# Side-chain chemistry at a nanobody interface with a tRNA methyltransferase

A largely helical surface that mixes aliphatic and aromatic side chains with lysines and glutamines poses a chemical problem: a binder has to fit the nonpolar groups while leaving the polar ones either paired or solvated. The site examined here belonged to a tRNA methyltransferase from Bacillaceae, possibly a single domain of it, and the binder was a nanobody. All structures and effects on binding were predicted by computation, and none was measured at the bench.

Target sequence: MKLIQNMVNYKVNIITGAELFKYARQFNVKISREDAEKIADYVRGKQLDIFDDEARSKALKDIAKITSPLTAKEINRVFVLLAK

Starting nanobody: QVQLQESGGGLVQPGGSLRLSCAASGFRVRFAILYWVRQAPEKGLEWVSTIISFWGDTYYKDSVKGRFTVSRDNAKNTLYLQMNSLKPEDAAQYYCAKYVPSPGSSSDDPGPGGYRGQGTQVTVSS

The two are predicted to dock like this:
């Protein structure tokens, strides 16, 4: 349902580092506050479609570069919860 | 296996209230994207409300904003739709649904629906 995907993508594109850190903790996704801020800054304004496998894979590769491969692995767990 | 069962429908006067329930099994509502749709006679399915449990955000069709509230009880694994100030135009079969992207596709093709129950009837009459 495209409407629901648009709601999710919208939230991802405006999420703050504080929100990301809070939600990650609630789902036992282990990322630091500093990394959450870097990830939020990365995704803001990119119009990321987390339901597109290629776009999601590129975002994870970029996140690994700006934080770490371990952090990107943790963020993938969030993407799976939202997209699959 | 994912199952959803709606209840709480009935006959109500205009301006009245109903609370619909959606008992879920086979998955945890706290980790899901859940939504309400409705279908009136001779109409297609109409989206009503969504809750994204990951961050708790709720969304509503414009015509029901301020009158309907979607919520969940994670301990009971149940989704709710509180409907106040009901109008004849709200009369429909109401379904709760679990959103699932298109099965077996990594292209993110959002085919129709996901899992839904058999629905519960809401009738609004004088």

Residues were numbered sequentially along each chain, without an antibody numbering scheme. In the starting model, the nanobody's first binding loop, CDR1, reached both the target's N-terminus and its Gln26 and Phe27. CDR2 covered target Met7, Val8 and Lys11 and extended to Tyr23, Phe27 and Leu82, while CDR3 met Phe51 and both ends of the target chain. Each variant introduced a single change into the best design so far, termed the current lead, and was compared with it.

## The CDR3 margin and the CDR1 contact with target Phe27

Once P110L was made in CDR3, the predicted interaction remained about as strong as in the starting design, which stayed the lead. Binder Pro110 had only grazed target Met1, and leucine found no lasting partner, so its nonpolar surface apparently went unused.

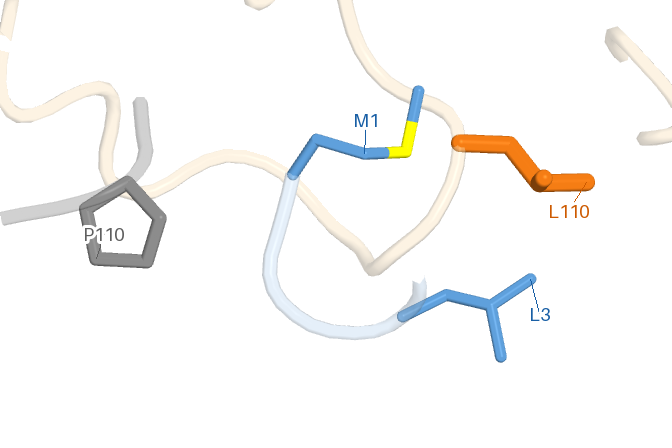
P110L near target Met1 and Leu3, with the old binder laid onto the new pose, the old side chain in gray, the new one in orange and target residues in blue. Dashes in these pictures mark polar contacts in a single prediction; the description keeps to bonds found in a majority of the models.

The F31L variant was predicted to bind more tightly than the starting design and became the current lead. At this CDR1 position, phenylalanine and leucine both rested against target Phe27. The smaller, branched side chain may have fitted the ring more comfortably, but the contacts alone did not explain the gain.

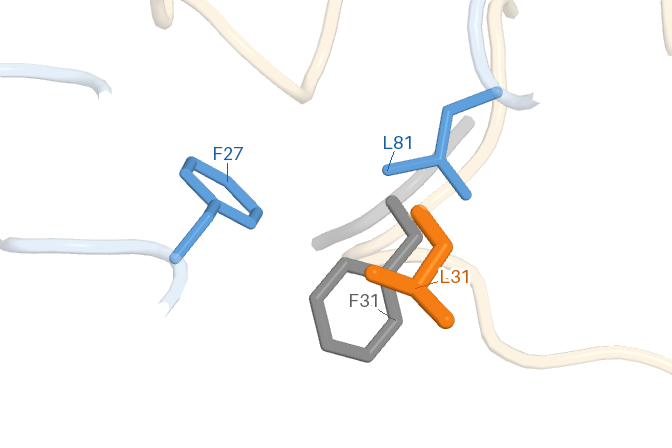
F31L beside target Phe27 and Leu81.

Binding was computed for S106N in CDR3, which neither helped nor hurt, and serine was retained. The serine had brushed target Lys2, whereas asparagine made no persistent contact. Both polar side chains probably faced mostly solvent.

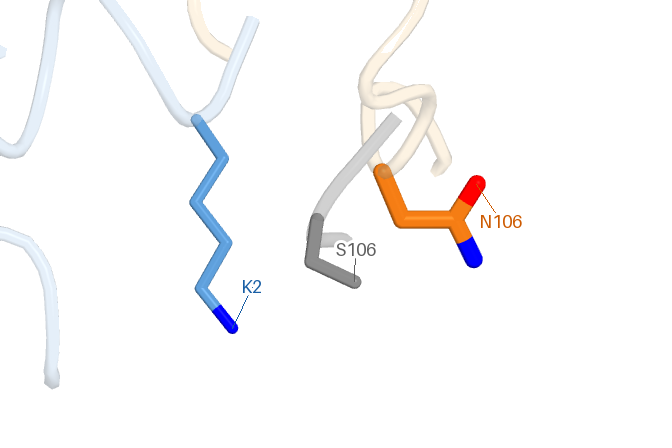
S106N near target Lys2.

## The target's N-terminal helix

Once I52Y was made in CDR2, the modelled interaction was severely undermined, and the change was rejected. Binder Ile52 had nestled against Met7 and Val8 of the target helix. The variant could not be placed reliably on the target, so its contacts were unknown, but a long, rigid phenol plausibly exceeded the available space.

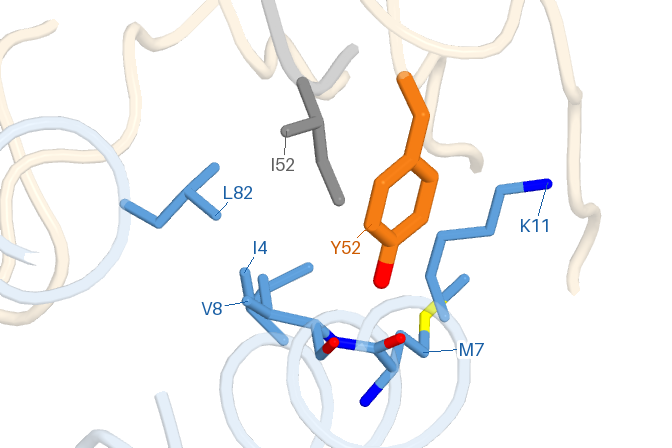
I52Y with target Ile4, Met7, Val8, Lys11 and Leu82.

The D108W variant was expected to bind less tightly than the current lead and was set aside. In CDR3, Asp108 had lain against target Lys2, while tryptophan lay against Leu3 instead. A small acidic group may have been better suited to a place beside a lysine and the start of a helix, where backbone amides are exposed.

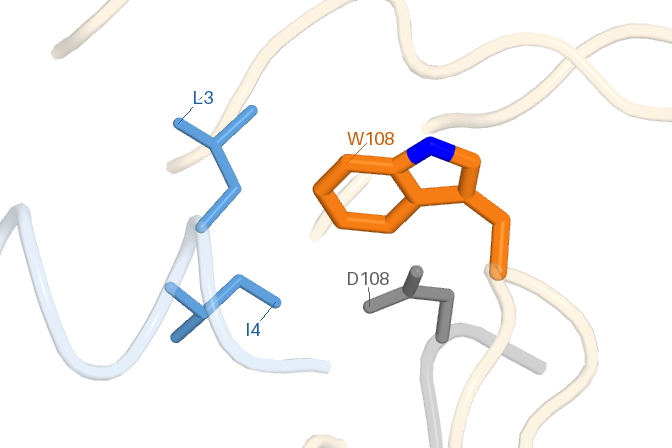
D108W near target Leu3 and Ile4, with the old binder laid onto the new pose.

Evaluation of Y99W, also in CDR3, showed a large gain in predicted binding, and this variant became the current lead. Tyrosine had contacted target Met1, Ile4 and Phe51 and formed a hydrogen bond to Gln5. Tryptophan gave up Met1 and that bond but sat against Ile4, Gln5 and Phe51, suggesting that the broader indole fitted this surface better.

Elsewhere, binder Leu31 reached target Gln26, and binder Lys98 gained a hydrogen bond to the backbone of target Lys84. Binder Phe54 lost target Val78 and Leu81, and binder Trp55 lost target Leu82, so the effect was not purely local.

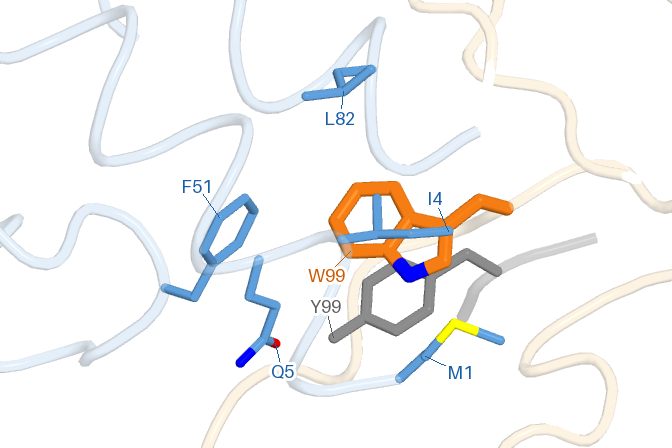
Y99W among target Met1, Ile4, Gln5, Phe51 and Leu82.

With W55D in CDR2, the predicted interaction was weakened, and the lead kept its tryptophan. The indole had spanned target Val8, Lys11 and Tyr23. Aspartate retained the latter two and formed a salt bridge with Lys11, but lost Val8. Binder Ile52 also gained target Lys11, while binder Leu31 lost target Gln26. The ion pair apparently could not replace broad nonpolar coverage.

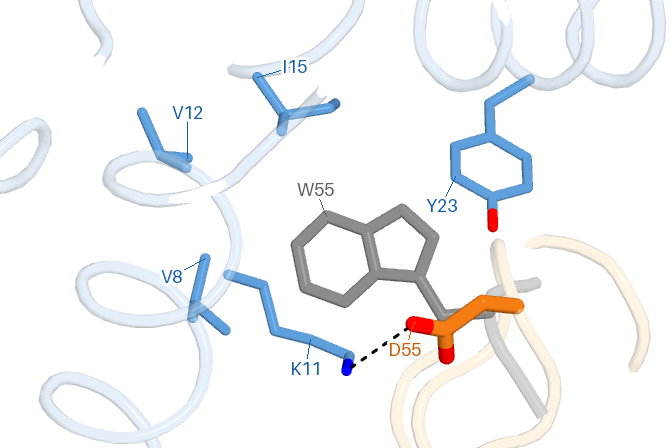
W55D with target Val8, Lys11, Val12, Ile15 and Tyr23.

The complex with the I33V variant was modelled as less tight than that with the current lead, so isoleucine stayed. This CDR1 residue had leaned on target Leu82, whereas valine only skimmed Leu82 and Ile4. Removing one methylene group probably left the side chain too short for close packing.

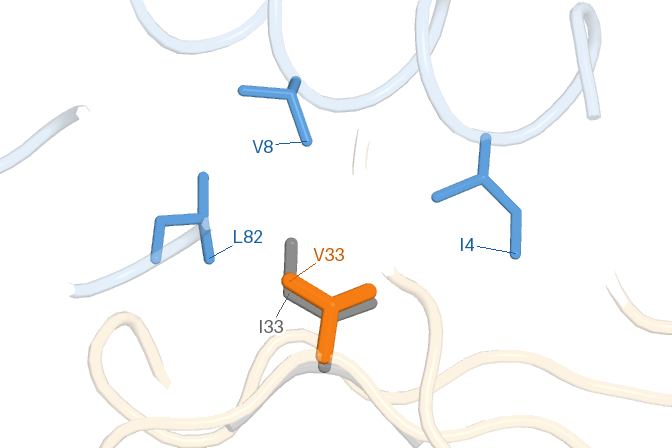
I33V near target Ile4, Val8 and Leu82.

Binding was evaluated for T50S in CDR2, which lowered predicted affinity and was not kept. Threonine had fitted against target Ile4 and Met7, but serine retained only a glancing contact with Ile4. Because both carry a hydroxyl, the loss pointed to threonine's methyl group as a useful filler against the helix.

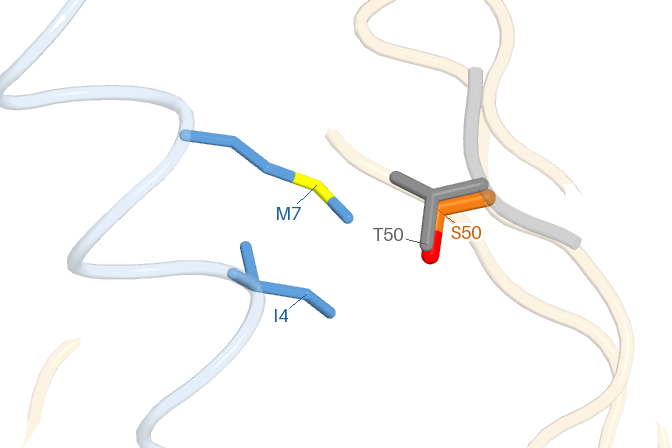
T50S beside target Ile4 and Met7.

Once W99R was made in CDR3, the computed interaction was greatly weakened, and tryptophan was retained. The indole had adjoined target Ile4, Gln5 and Phe51, while the arginine variant yielded no dependable binding geometry. A flexible, charged side chain was presumably a poor substitute for an aromatic ring on this mostly nonpolar patch.

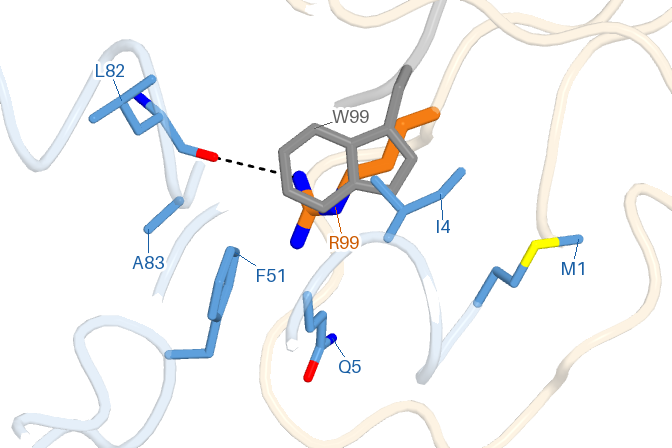
W99R with target Met1, Ile4, Gln5, Phe51, Leu82 and Ala83.

The W55E variant was predicted to bind less tightly than the current lead and was discarded. Glutamate abandoned the tryptophan's contacts with target Val8, Lys11 and Tyr23 for a salt bridge with Lys22, and the nanobody shifted on the surface. Binder Ile52 and Ser53 gained contacts, but binder Phe54 left target Phe27 and Leu82, and binder Tyr35 left target Met1. As with aspartate, charge pairing seemed insufficient compensation for the indole.

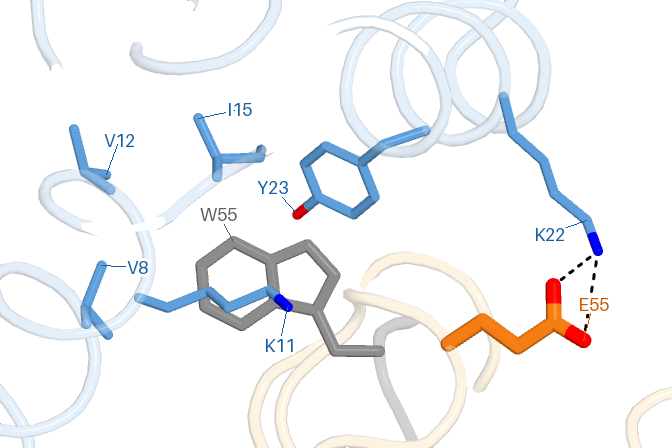
W55E with target Val8, Lys11, Val12, Ile15, Lys22 and Tyr23.

When T50W was evaluated, it sharply reduced predicted binding and was rejected. No trustworthy arrangement of the complex emerged to show what became of threonine's contacts with target Ile4 and Met7. Together with the serine result, this suggested a confined space that serine underfilled and tryptophan overfilled.

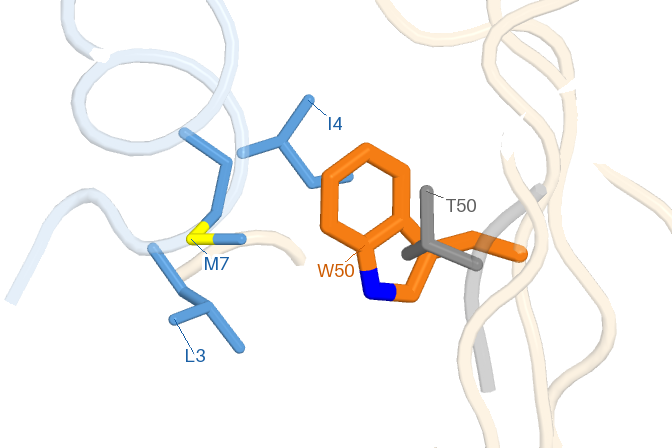
T50W beside target Leu3, Ile4 and Met7.

## The target's aromatic patches and chain termini

Once F54L was made in CDR2, the predicted interaction was strongly undermined, and phenylalanine stayed in the lead. Its ring had bridged target Phe27 and Leu82, whereas leucine reached only Phe27. Hydrophobic character alone thus appeared insufficient, and the exchange that had been favored at binder position 31 did not transfer here.

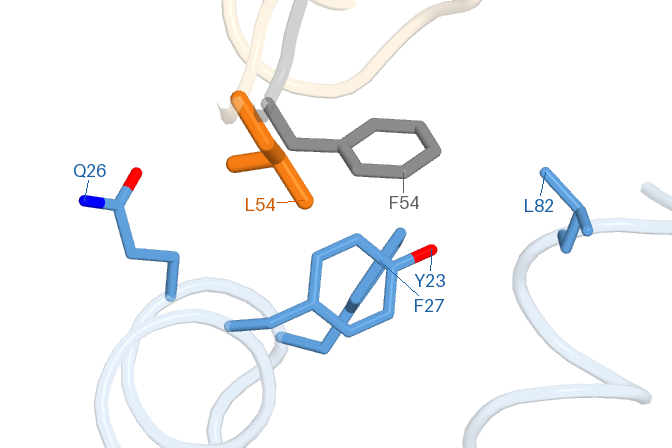
F54L among target Tyr23, Gln26, Phe27 and Leu82.

The S106H variant was expected to bind about as tightly as the current lead and was not adopted. In this background the CDR3 serine had no stable partner, and histidine made only marginal contact with target Lys2. Like asparagine, it suggested that this side chain contributed little.

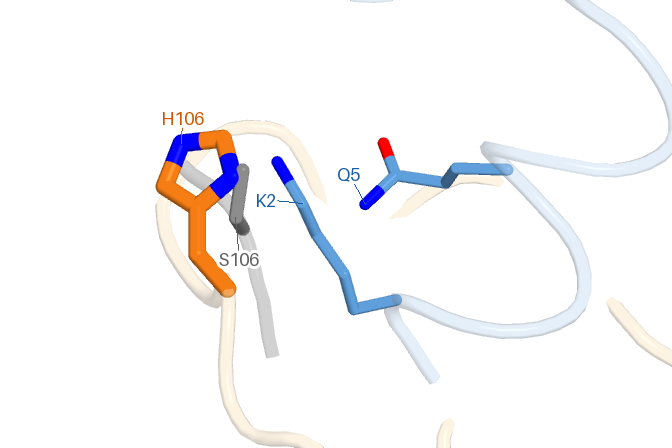
S106H near target Lys2 and Gln5.

Binding was modelled for Y35D in CDR1, which hurt it greatly, so tyrosine was kept. The ring had covered target Met1 and Ile4, while aspartate scarcely reached Ile4. The change probably both removed nonpolar packing and left a carboxylate poorly solvated beside hydrocarbon.

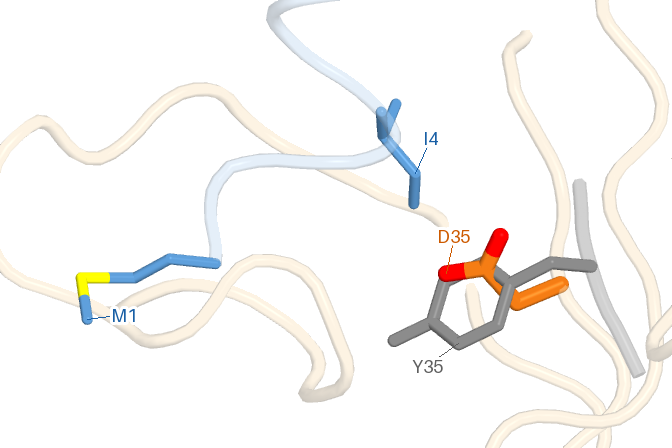
Y35D beside target Met1 and Ile4.

Once P101Y was made in CDR3, the predicted interaction was strengthened, and the variant became the current lead. Proline had contacted target Phe51 and Ala83. Tyrosine kept both, added Gln5 and Phe79, and formed a hydrogen bond to the backbone of Phe51. Its main chain also bonded to that of target Ala83, plausibly through the amide hydrogen that proline lacks.

Among neighboring residues, binder Val100 met target Lys84, and binder Ser106 formed a main-chain hydrogen bond with target Met1. Binder Ile33 exchanged target Leu82 for Ile4, and binder Tyr35 lost target Met1.

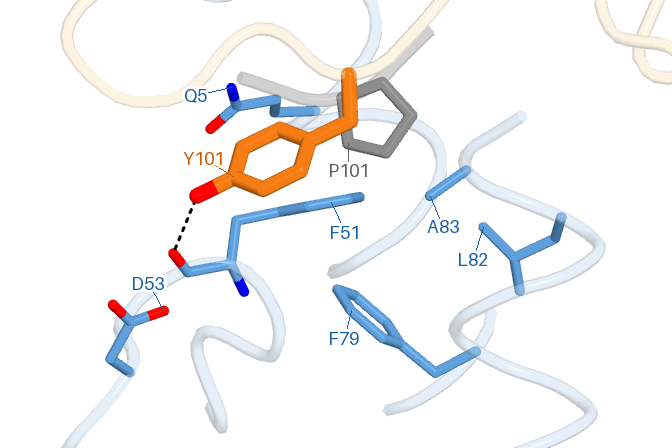
P101Y among target Gln5, Phe51, Asp53, Phe79, Leu82 and Ala83.

The complex with the F54T variant was computed to be less tight than that with the current lead, and the change was dropped. Threonine kept target Phe27 but not Leu82, and binder Leu31 lost target Gln26. Binder Ile33 and Trp55 picked up contacts with Leu82, apparently without making up for the missing ring.

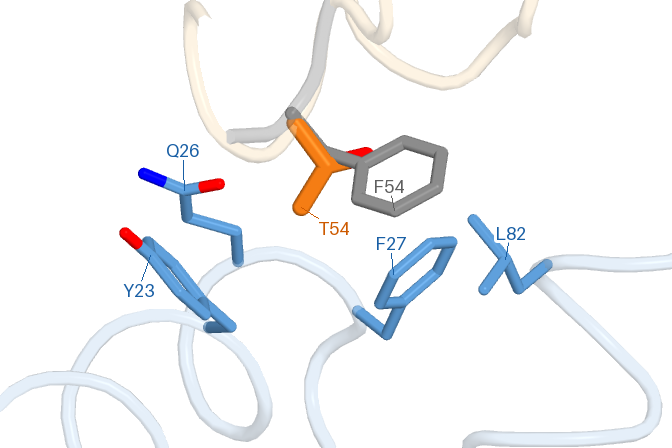
F54T with target Tyr23, Gln26, Phe27 and Leu82.

Evaluation of Y101M showed a large loss of predicted binding, and tyrosine was retained. Methionine preserved contact with target Phe51 and Phe79 and the main-chain bond to Ala83. It lost the packing against Gln5 and Ala83 and the hydrogen bond to Phe51, and the bond between binder Ser106 and target Met1 also disappeared. Tyrosine's advantage therefore seemed to depend on its ring and hydroxyl, beyond the mere removal of proline.

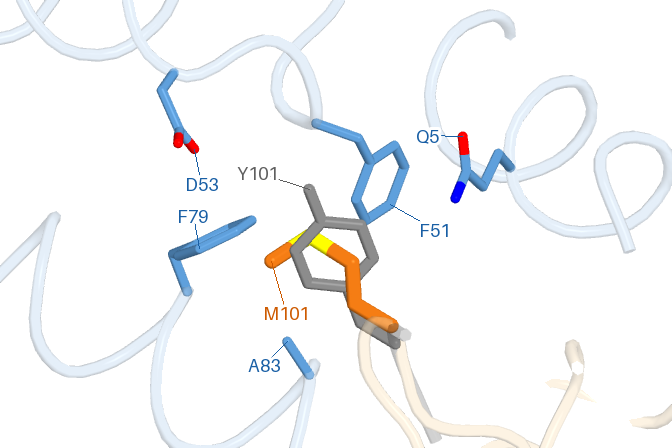
Y101M among target Gln5, Phe51, Asp53, Phe79 and Ala83.

With F54G, the modelled interaction was weakened, and the current lead stood. Glycine lost the packing against target Phe27 and Leu82, although its backbone formed a hydrogen bond to Gln26. Nearby contacts rearranged: binder Trp55 traded target Val8 for Ile15, binder Thr50 lost target Ile4, and binder Ile33 gained target Leu82. Every replacement of Phe54 had broken its bridge between Phe27 and Leu82, a likely common cause. The contacts did not explain why leucine, tested in an earlier lead, cost the most.

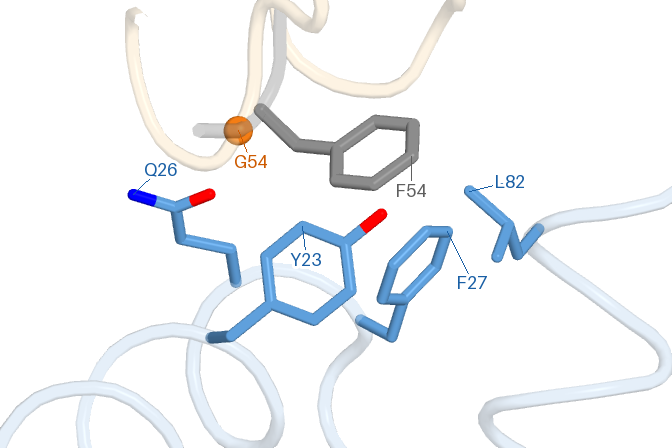
F54G with target Tyr23, Gln26, Phe27 and Leu82.

## The interface as a whole

The best design of the series carried F31L, Y99W and P101Y. It was predicted to bind far better than the starting nanobody, and its interface was modelled with confidence.

Final nanobody: QVQLQESGGGLVQPGGSLRLSCAASGFRVRLAILYWVRQAPEKGLEWVSTIISFWGDTYYKDSVKGRFTVSRDNAKNTLYLQMNSLKPEDAAQYYCAKWVYSPGSSSDDPGPGGYRGQGTQVTVSS

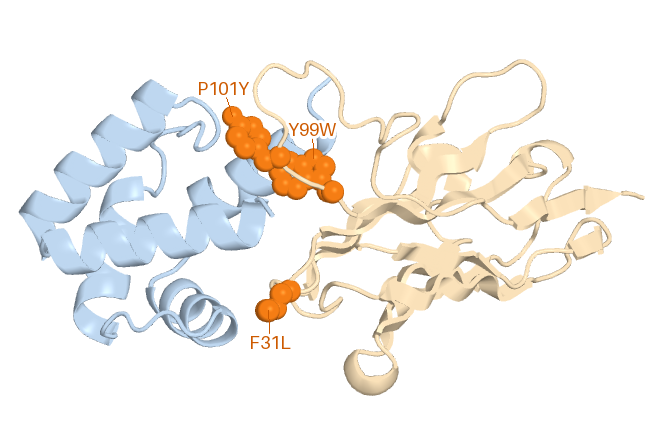
The whole final complex, with the target in pale blue, the binder in pale orange and the side chains changed by F31L, Y99W and P101Y as orange spheres.

The predictions favored a binder whose interface was carried by aromatic side chains. In CDR3 these were Trp99, against target Ile4 and Phe51, and Tyr101, which combined contact with target Phe51 and Phe79 with hydrogen bonds to the target backbone. In the other loops they were Tyr35 over target Ile4, Phe54 across target Phe27 and Leu82, and Trp55 across target Val8, Lys11 and Tyr23. Around these rings, the models preferred compact, branched residues on the binder: Leu31, Ile33, Thr50 and Ile52.

The predictions disfavored large rings at binder positions 50, 52 and 108, shorter side chains at 33 and 50, and smaller or nonaromatic ones at 54 and 101. They also disfavored the charged replacements tried at 35, 55 and 99, even where a salt bridge formed. The changes tried at binder positions 106 and 110, at the edge of the site, made little difference to expected binding.